# Fitting a minibinder to the strands of a YaeQ family protein

A tyrosine on one of the target's strands offers a binder both a flat ring to lean on and a hydroxyl for hydrogen bonding. The target is a YaeQ family protein from Gammaproteobacteria, possibly just one domain of it, and the binder is a 67-residue helical minibinder. All structures and binding outcomes here are computed predictions, not measurements.

Target sequence: MAQGSQIYHTEIHLADTDNGQYADLQFSTPQHPSETAERLVLRLLAFALLREEGLDFRKGGVSQGEDPDLSVHDLTGQLQHWIEIGTPTEERLQKAARHTPKVTVFTHDGLLRRWKSQHGGQLPVFDGWILCVQADLVEKLQQDLPRRIHWQLTVSGGILYLDTGDGHFSSTVTHCKSDRFPGADDV

Starting binder: DKDEFIEDIMAHYKKIDKKGKLTAKQAKYIKKFLRKVTKGDSPVAKEFFAFLDKAQKRLEEEERKRQ

Folding the sequences together gives this model.
Amino acid sequence: MAQGSQIYHTEIHLADTDNGQYADLQFSTPQHPSETAERLVLRLLAFALLREEGLDFRKGGVSQGEDPDLSVHDLTGQLQHWIEIGTPTEERLQKAARHTPKVTVFTHDGLLRRWKSQHGGQLPVFDGWILCVQADLVEKLQQDLPRRIHWQLTVSGGILYLDTGDGHFSSTVTHCKSDRFPGADDV
Amino acid sequence: DKDEFIEDIMAHYKKIDKKGKLTAKQAKYIKKFLRKVTKGDSPVAKEFFAFLDKAQKRLEEEERKRQ
Repeated sequence: MAQGSQIYHTEIHLADTDNGQYADLQFSTPQHPSETAERLVLRLLAFALLREEGLDFRKGGVSQGEDPDLSVHDLTGQLQHWIEIGTPTEERLQKAARHTPKVTVFTHDGLLRRWKSQHGGQLPVFDGWILCVQADLVEKLQQDLPRRIHWQLTVSGGILYLDTGDGHFSSTVTHCKSDRFPGADDV
Repeated sequence: DKDEFIEDIMAHYKKIDKKGKLTAKQAKYIKKFLRKVTKGDSPVAKEFFAFLDKAQKRLEEEERKRQ
């Protein structure tokens, strides 16, 4: 009968040679009672794979209200990157594009297939980027997610390599403009 | 299998180096990653460390010559 958020204590050691991001991250993340383990894992992966100065989570951790799921603000406080997890609506993506110079959807290929089916077999048209990992990675990570997370992450040649101490995993990482994503205009 | 995991990673970084895209800084951070993943004792891990050490030294020398 837990009604409050549960707190995950996370260490991510990142060596992303594709994007030149090298970081040792230590942080705590609340998981709202309505947030799935899948969504939490996606948020943690996005925090690492979209690493840049000023990146932060939405307060509260769920996709409620008008704020981005993750955001980057510059030193003057201006929103520079709007990041959405999963399969956002076209309306939400259009709003994001009006408010920020850069919009990214972070997702996995299973959600991407579902997203296409909801829109007649094609991705919604928007001006932004898609970063996509394999559903298998997310499925495996969510099944036994500990309250103390310790990930060793390296990214090379569009492949993510992740060690949790108890297991090791790999995934493709596809990152491209939304109109150029593999399968965006396919058949 | 962790040895297959490490071998796959080594193959990718050898490819990066072959393309001339590996830097001394990257070699240093990948060694840090590898130390935390393997603790260094398997034959595959030793091979990867040796590659990274050799690459780092070569790349540092190349950077000095550009000065």

Each candidate makes one swap in the working design, the best binder so far, and is compared with it.

## The binder's second and third helices

Binder Phe33, on the second helix, lies against target Gln152, Leu153 and Thr154. Assuming Phe33 to Met were built, would it beat the working design? Probably not; it is predicted to fall far short. No reliable bound arrangement emerges, perhaps because a thin, flexible chain cannot cover this strand as a ring does.

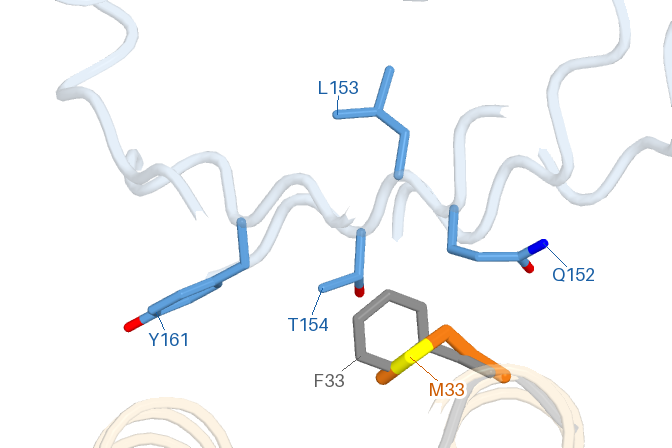
Phe33 to Met near target Gln152, Leu153, Thr154 and Tyr161, with the old side chain gray, the new one orange and target residues blue. Only one of the repeated predictions is pictured each time, with dashes for its possible hydrogen bonds; only those that persist from model to model count as bonds in the text.

Binder Lys46, on the third helix, has no lasting contact with the target. Is Lys46 to Gln better, worse or the same for binding? About the same, by prediction. Glutamine makes no lasting contact either, which probably explains why the charge matters little. Lys46 stays.

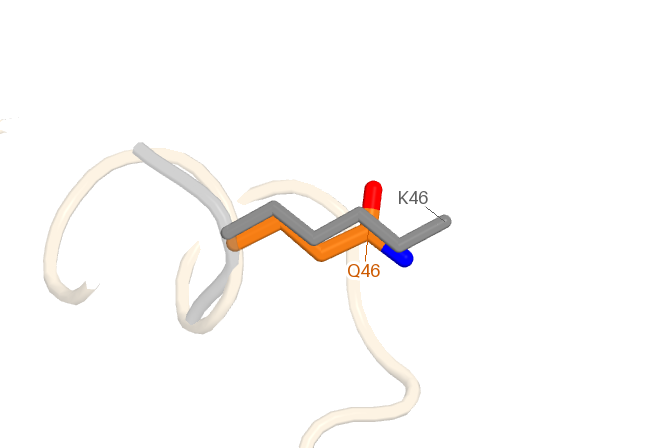
Lys46 to Gln, with no target residue near enough to draw.

Binder Tyr29, on the second helix, rests on target Tyr22. Good or bad for binding: Tyr29 to Leu? Good, with a large predicted gain, and this becomes the working design. Leucine keeps Tyr22 and adds target Thr17, Gly20 and Gln21, suggesting that a compact nonpolar side chain settles in more closely.

Other contacts shift too. Binder Phe5 gains target Leu162 and Asp163, and binder Tyr13 moves its hydrogen bond from target Thr154 to Thr17. Binder Lys2 loses its salt bridge to Asp163, and binder Lys25 leaves Tyr22.

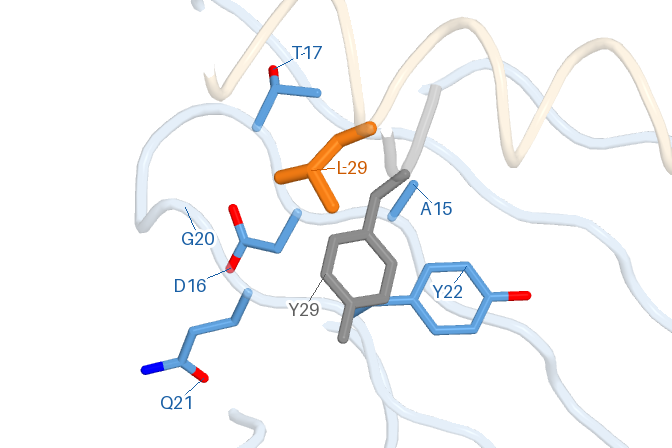
Tyr29 to Leu near target Thr17, Gly20, Gln21 and Tyr22.

## Around the target's Tyr161 and Tyr22

Binder Phe5, on the first helix, touches target Tyr161, Leu162, Asp163 and His168. Would Phe5 to Arg hurt the binder's grip? Yes, the predicted loss is large, and the complex has no convincing placement. Although arginine could in principle pair with Asp163, this patch seems to need the ring's broad nonpolar face.

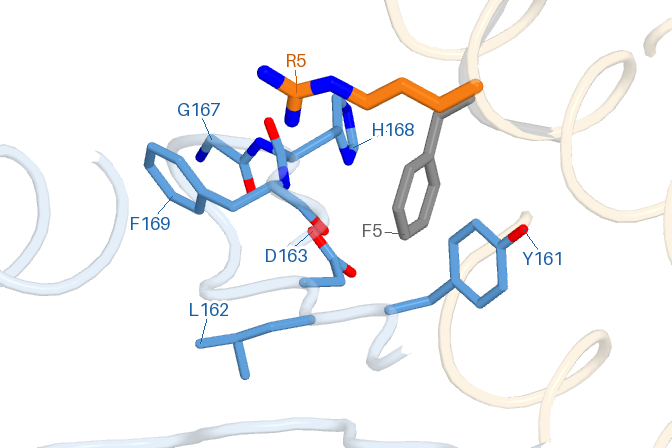
Phe5 to Arg, overlaid on the earlier design's pose, near target Tyr161, Leu162, Asp163 and His168.

One turn along that helix, binder Ile9 leans on target Tyr161. Does Ile9 to Gln raise affinity? No, computed affinity drops sharply, and the binder's position becomes uncertain. A polar amide is probably a poor substitute for hydrocarbon against the tyrosine ring.

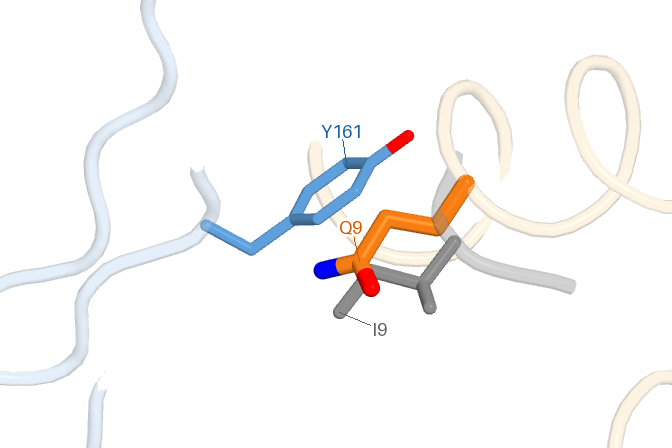
Ile9 to Gln beside target Tyr161.

Threonine branches close to the backbone, as binder Ile9 does where it meets target Tyr161. If Ile9 to Thr were made, would it outdo the working design? Probably not; it is expected to bind far worse, and again no dependable complex appears. Branching alone seems insufficient when the side chain is shorter and more polar.

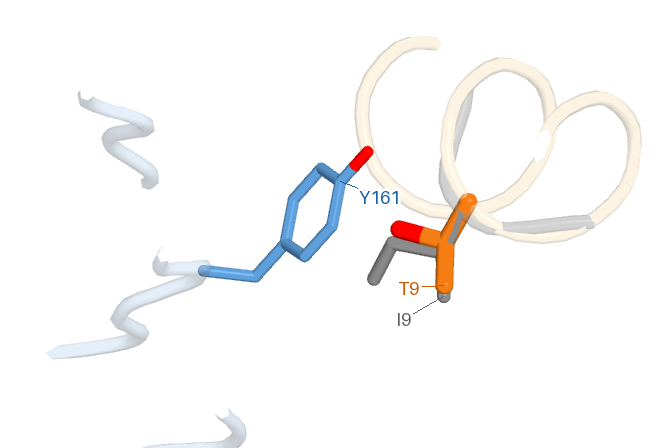
Ile9 to Thr, overlaid on the earlier design's pose, beside target Tyr161.

On the second helix, binder Lys32 now lies along target Tyr22. How does Lys32 to Tyr compare for binding? It is predicted to be worse, so lysine stays. The new ring still touches Tyr22, but binder Phe5 loses target Leu162 and Asp163. The bulkier group may nudge the binder out of its seat.

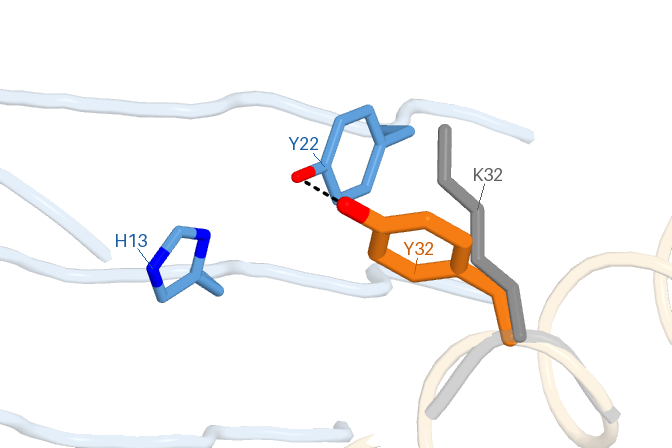
Lys32 to Tyr near target His13 and Tyr22.

Binder Phe5 spans target Tyr161, Leu162, Asp163 and His168 in the working design. Is Phe5 to Met good or bad for binding? Bad, by a wide predicted margin, with no trustworthy fit to the target. Since nonpolar methionine fares poorly along with charged arginine, the ring's flat, rigid shape probably matters.

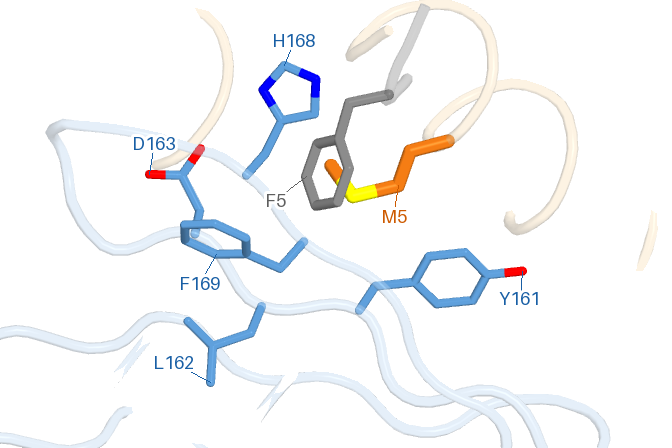
Phe5 to Met near target Tyr161, Leu162, Asp163 and His168.

Binder Phe33 still covers target Gln152, Leu153 and Thr154. Would Phe33 to Ile loosen the binder's hold? Yes, greatly, according to the prediction, which cannot place the binder with confidence. Isoleucine and methionine are both hydrophobic, so what they lack is probably the breadth of an aromatic ring.

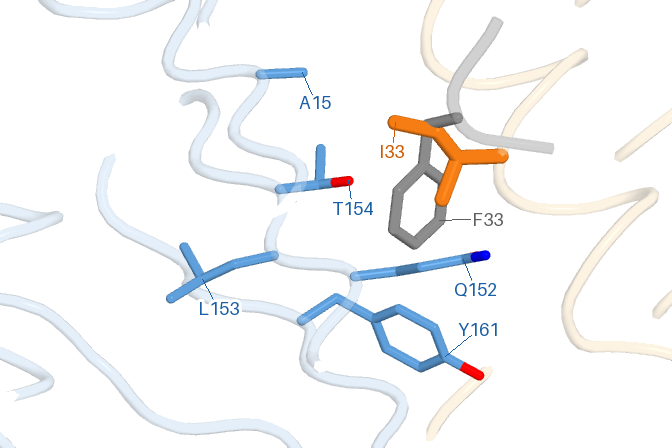
Phe33 to Ile near target Gln152, Leu153, Thr154 and Tyr161.

Leucine has the same atoms as binder Ile9, which sits on target Tyr161, but branches farther out. Is Ile9 to Leu a gain in affinity? No, modelled affinity falls, so isoleucine stays. Leucine keeps the Tyr161 contact, while binder Phe5 loses target Asp163. With the steeper losses for glutamine and threonine, this suggests that nonpolar bulk matters most here and exact shape refines the fit.

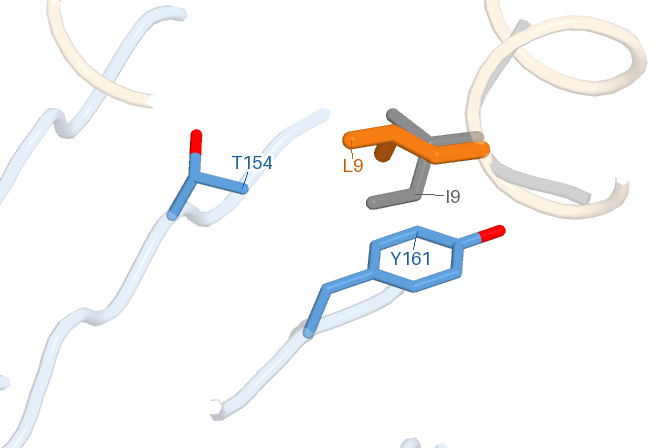
Ile9 to Leu near target Thr154 and Tyr161.

## Along the target's Thr17, His168 and Gln152

Binder Ile30, on the second helix, contacts target Thr17 and Thr154. Would an Ile30 to Leu candidate bind better than the working design? Probably not; it is predicted to fall short. Leucine loses Thr17 and only grazes Thr154, although binder Lys2 regains its salt bridge to target Asp163. Isoleucine's branching seems better suited to reaching both threonines.

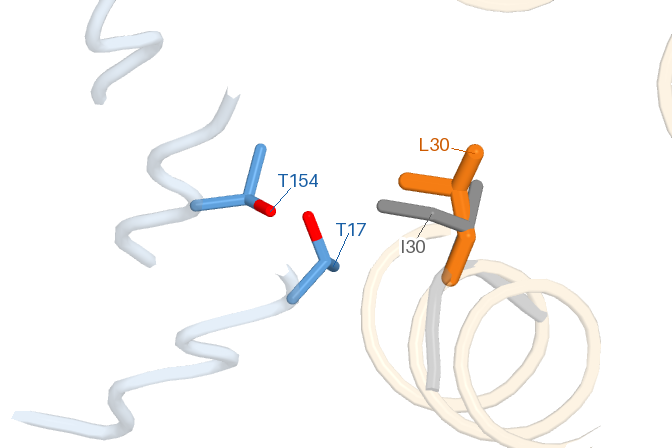
Ile30 to Leu near target Thr17 and Thr154.

Binder Lys2, at the start of the first helix, rests against target His168. Does Lys2 to Arg leave binding better, worse or the same? Much the same, as computed, and lysine is retained. Arginine touches His168 too, so either long, positive side chain appears to serve.

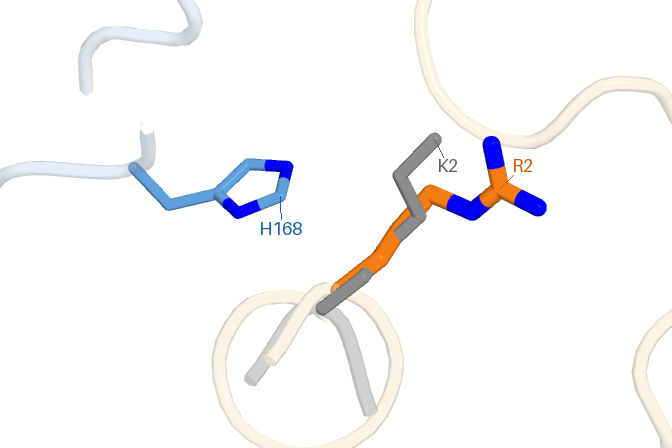
Lys2 to Arg beside target His168.

Binder Lys36, on the second helix, hydrogen bonds to target His13 and Tyr22, forms a salt bridge with Asp24 and lies against Gln152. Good or bad for binding: Lys36 to Gly? Good, the prediction says, and the swap joins the working design. Glycine gives up those polar bonds and merely brushes Gln152, while binder Phe5 loses target Asp163. The contacts do not explain the gain, though confining a flexible, charged lysine may cost more than its bonds repay.

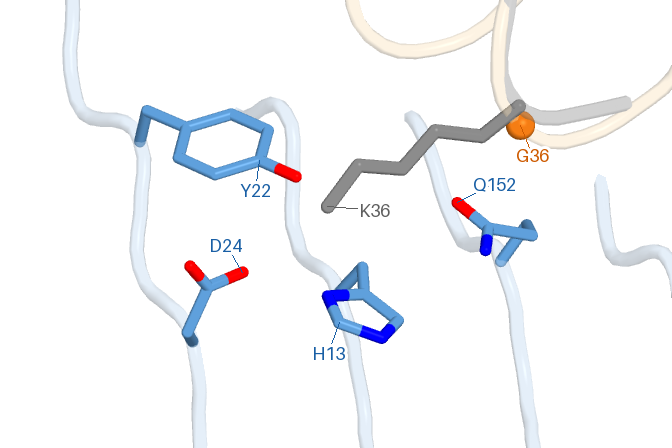
Lys36 to Gly near target His13, Tyr22, Asp24 and Gln152.

Binder Tyr13, on the first helix, hydrogen bonds to target Thr17 and Ser156 and also presses against Ser156. Would Tyr13 to Phe weaken the grip? No, it is expected to strengthen it, and this swap is also carried forward. Phenylalanine loses the hydrogen bonds but lies against both residues. The ring probably does the useful work, and without a hydroxyl it is easier to take out of water.

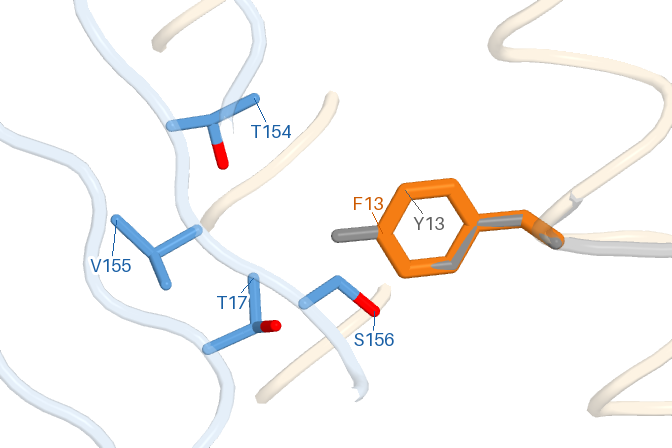
Tyr13 to Phe near target Thr17, Thr154, Val155 and Ser156.

## Between the target's Gln152 and Asp163

Binder Val37, on the second helix, nestles against target Gln152 and Asp163. Does Val37 to Tyr improve affinity? No, predicted affinity declines, and valine stays. Tyrosine keeps both contacts and adds a hydrogen bond to Asp163.

Elsewhere, binder Glu4 and His12 gain hydrogen bonds to target His168 and Tyr161, respectively, and binder Ile9 reaches target Thr154. However, binder Lys2 leaves His168, and binder Lys25 loses its packing and backbone hydrogen bond with target Gly20. The large ring may shift the binder into a poorer overall fit.

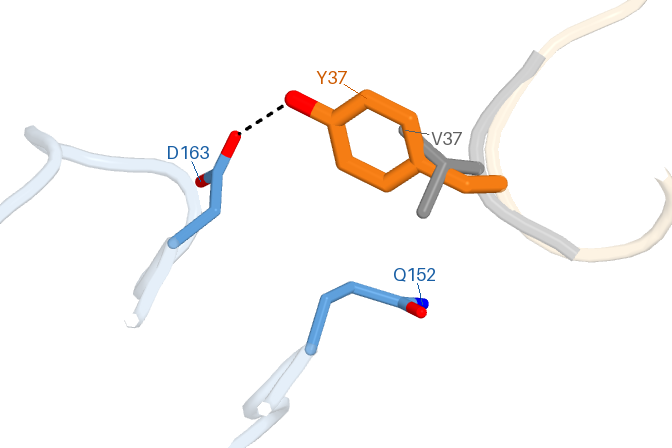
Val37 to Tyr, with the old binder overlaid on the new pose, near target Gln152 and Asp163.

The same spot, where binder Val37 meets target Gln152 and the acidic Asp163, could take a positive charge instead. Assuming Val37 to Arg were built, would it beat the working design? Probably not; computed binding is far worse, with no credible docked structure. As with tyrosine, the extra size probably outweighs any polar pairing.

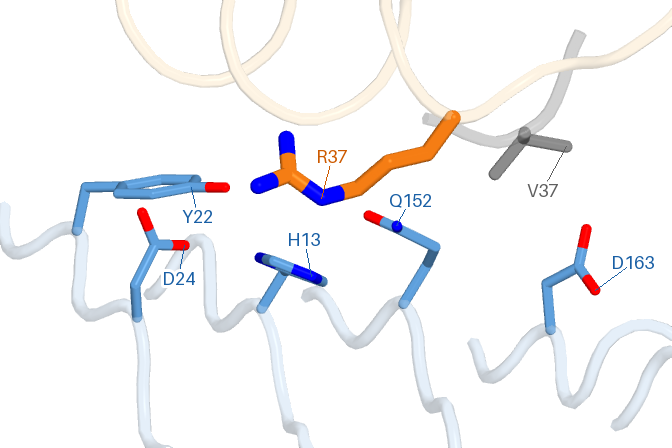
Val37 to Arg, overlaid on the earlier design's pose, near target His13, Tyr22, Asp24, Gln152 and Asp163.

## What this target wants from a binder

The best design combines Tyr29 to Leu, Lys36 to Gly and Tyr13 to Phe. It is predicted to bind far better than the starting binder, with a confidently modelled interface.

Final binder: DKDEFIEDIMAHFKKIDKKGKLTAKQAKLIKKFLRGVTKGDSPVAKEFFAFLDKAQKRLEEEERKRQ

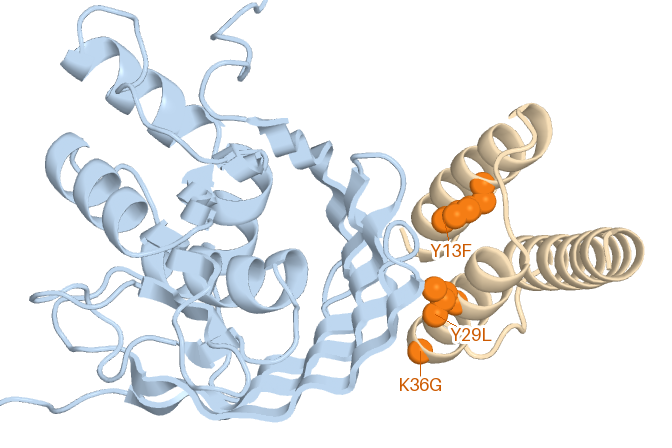
The whole final complex, with the target pale blue, the binder pale orange and the side chains that differ from the start as orange spheres.

The predictions favor well-fitted nonpolar side chains on two helices. On the binder's first helix, they favor Phe5 over target Tyr161, Leu162, Asp163 and His168, Ile9 against Tyr161, and Phe13 against Thr17 and Ser156. On the second, they favor Leu29 by target Thr17, Gly20 and Tyr22, Ile30 against Thr17 and Thr154, Phe33 across Gln152 to Thr154, and a small Val37 by Gln152 and Asp163.

Binder His12, Lys25 and Gln26 add modelled hydrogen bonds to target Ser156, Gly20 and Thr17, respectively, though no swap tests their worth. Glycine is favored over lysine at binder position 36, while positions 2 and 46 tolerate the mild swaps tried.

The predictions argue against removing the rings at binder positions 5 and 33, putting polar groups at 9, exchanging isoleucine for leucine at 9 or 30, and adding bulk at 32 or 37. On this surface they appear to reward close fit more than extra hydrogen bonds or salt bridges.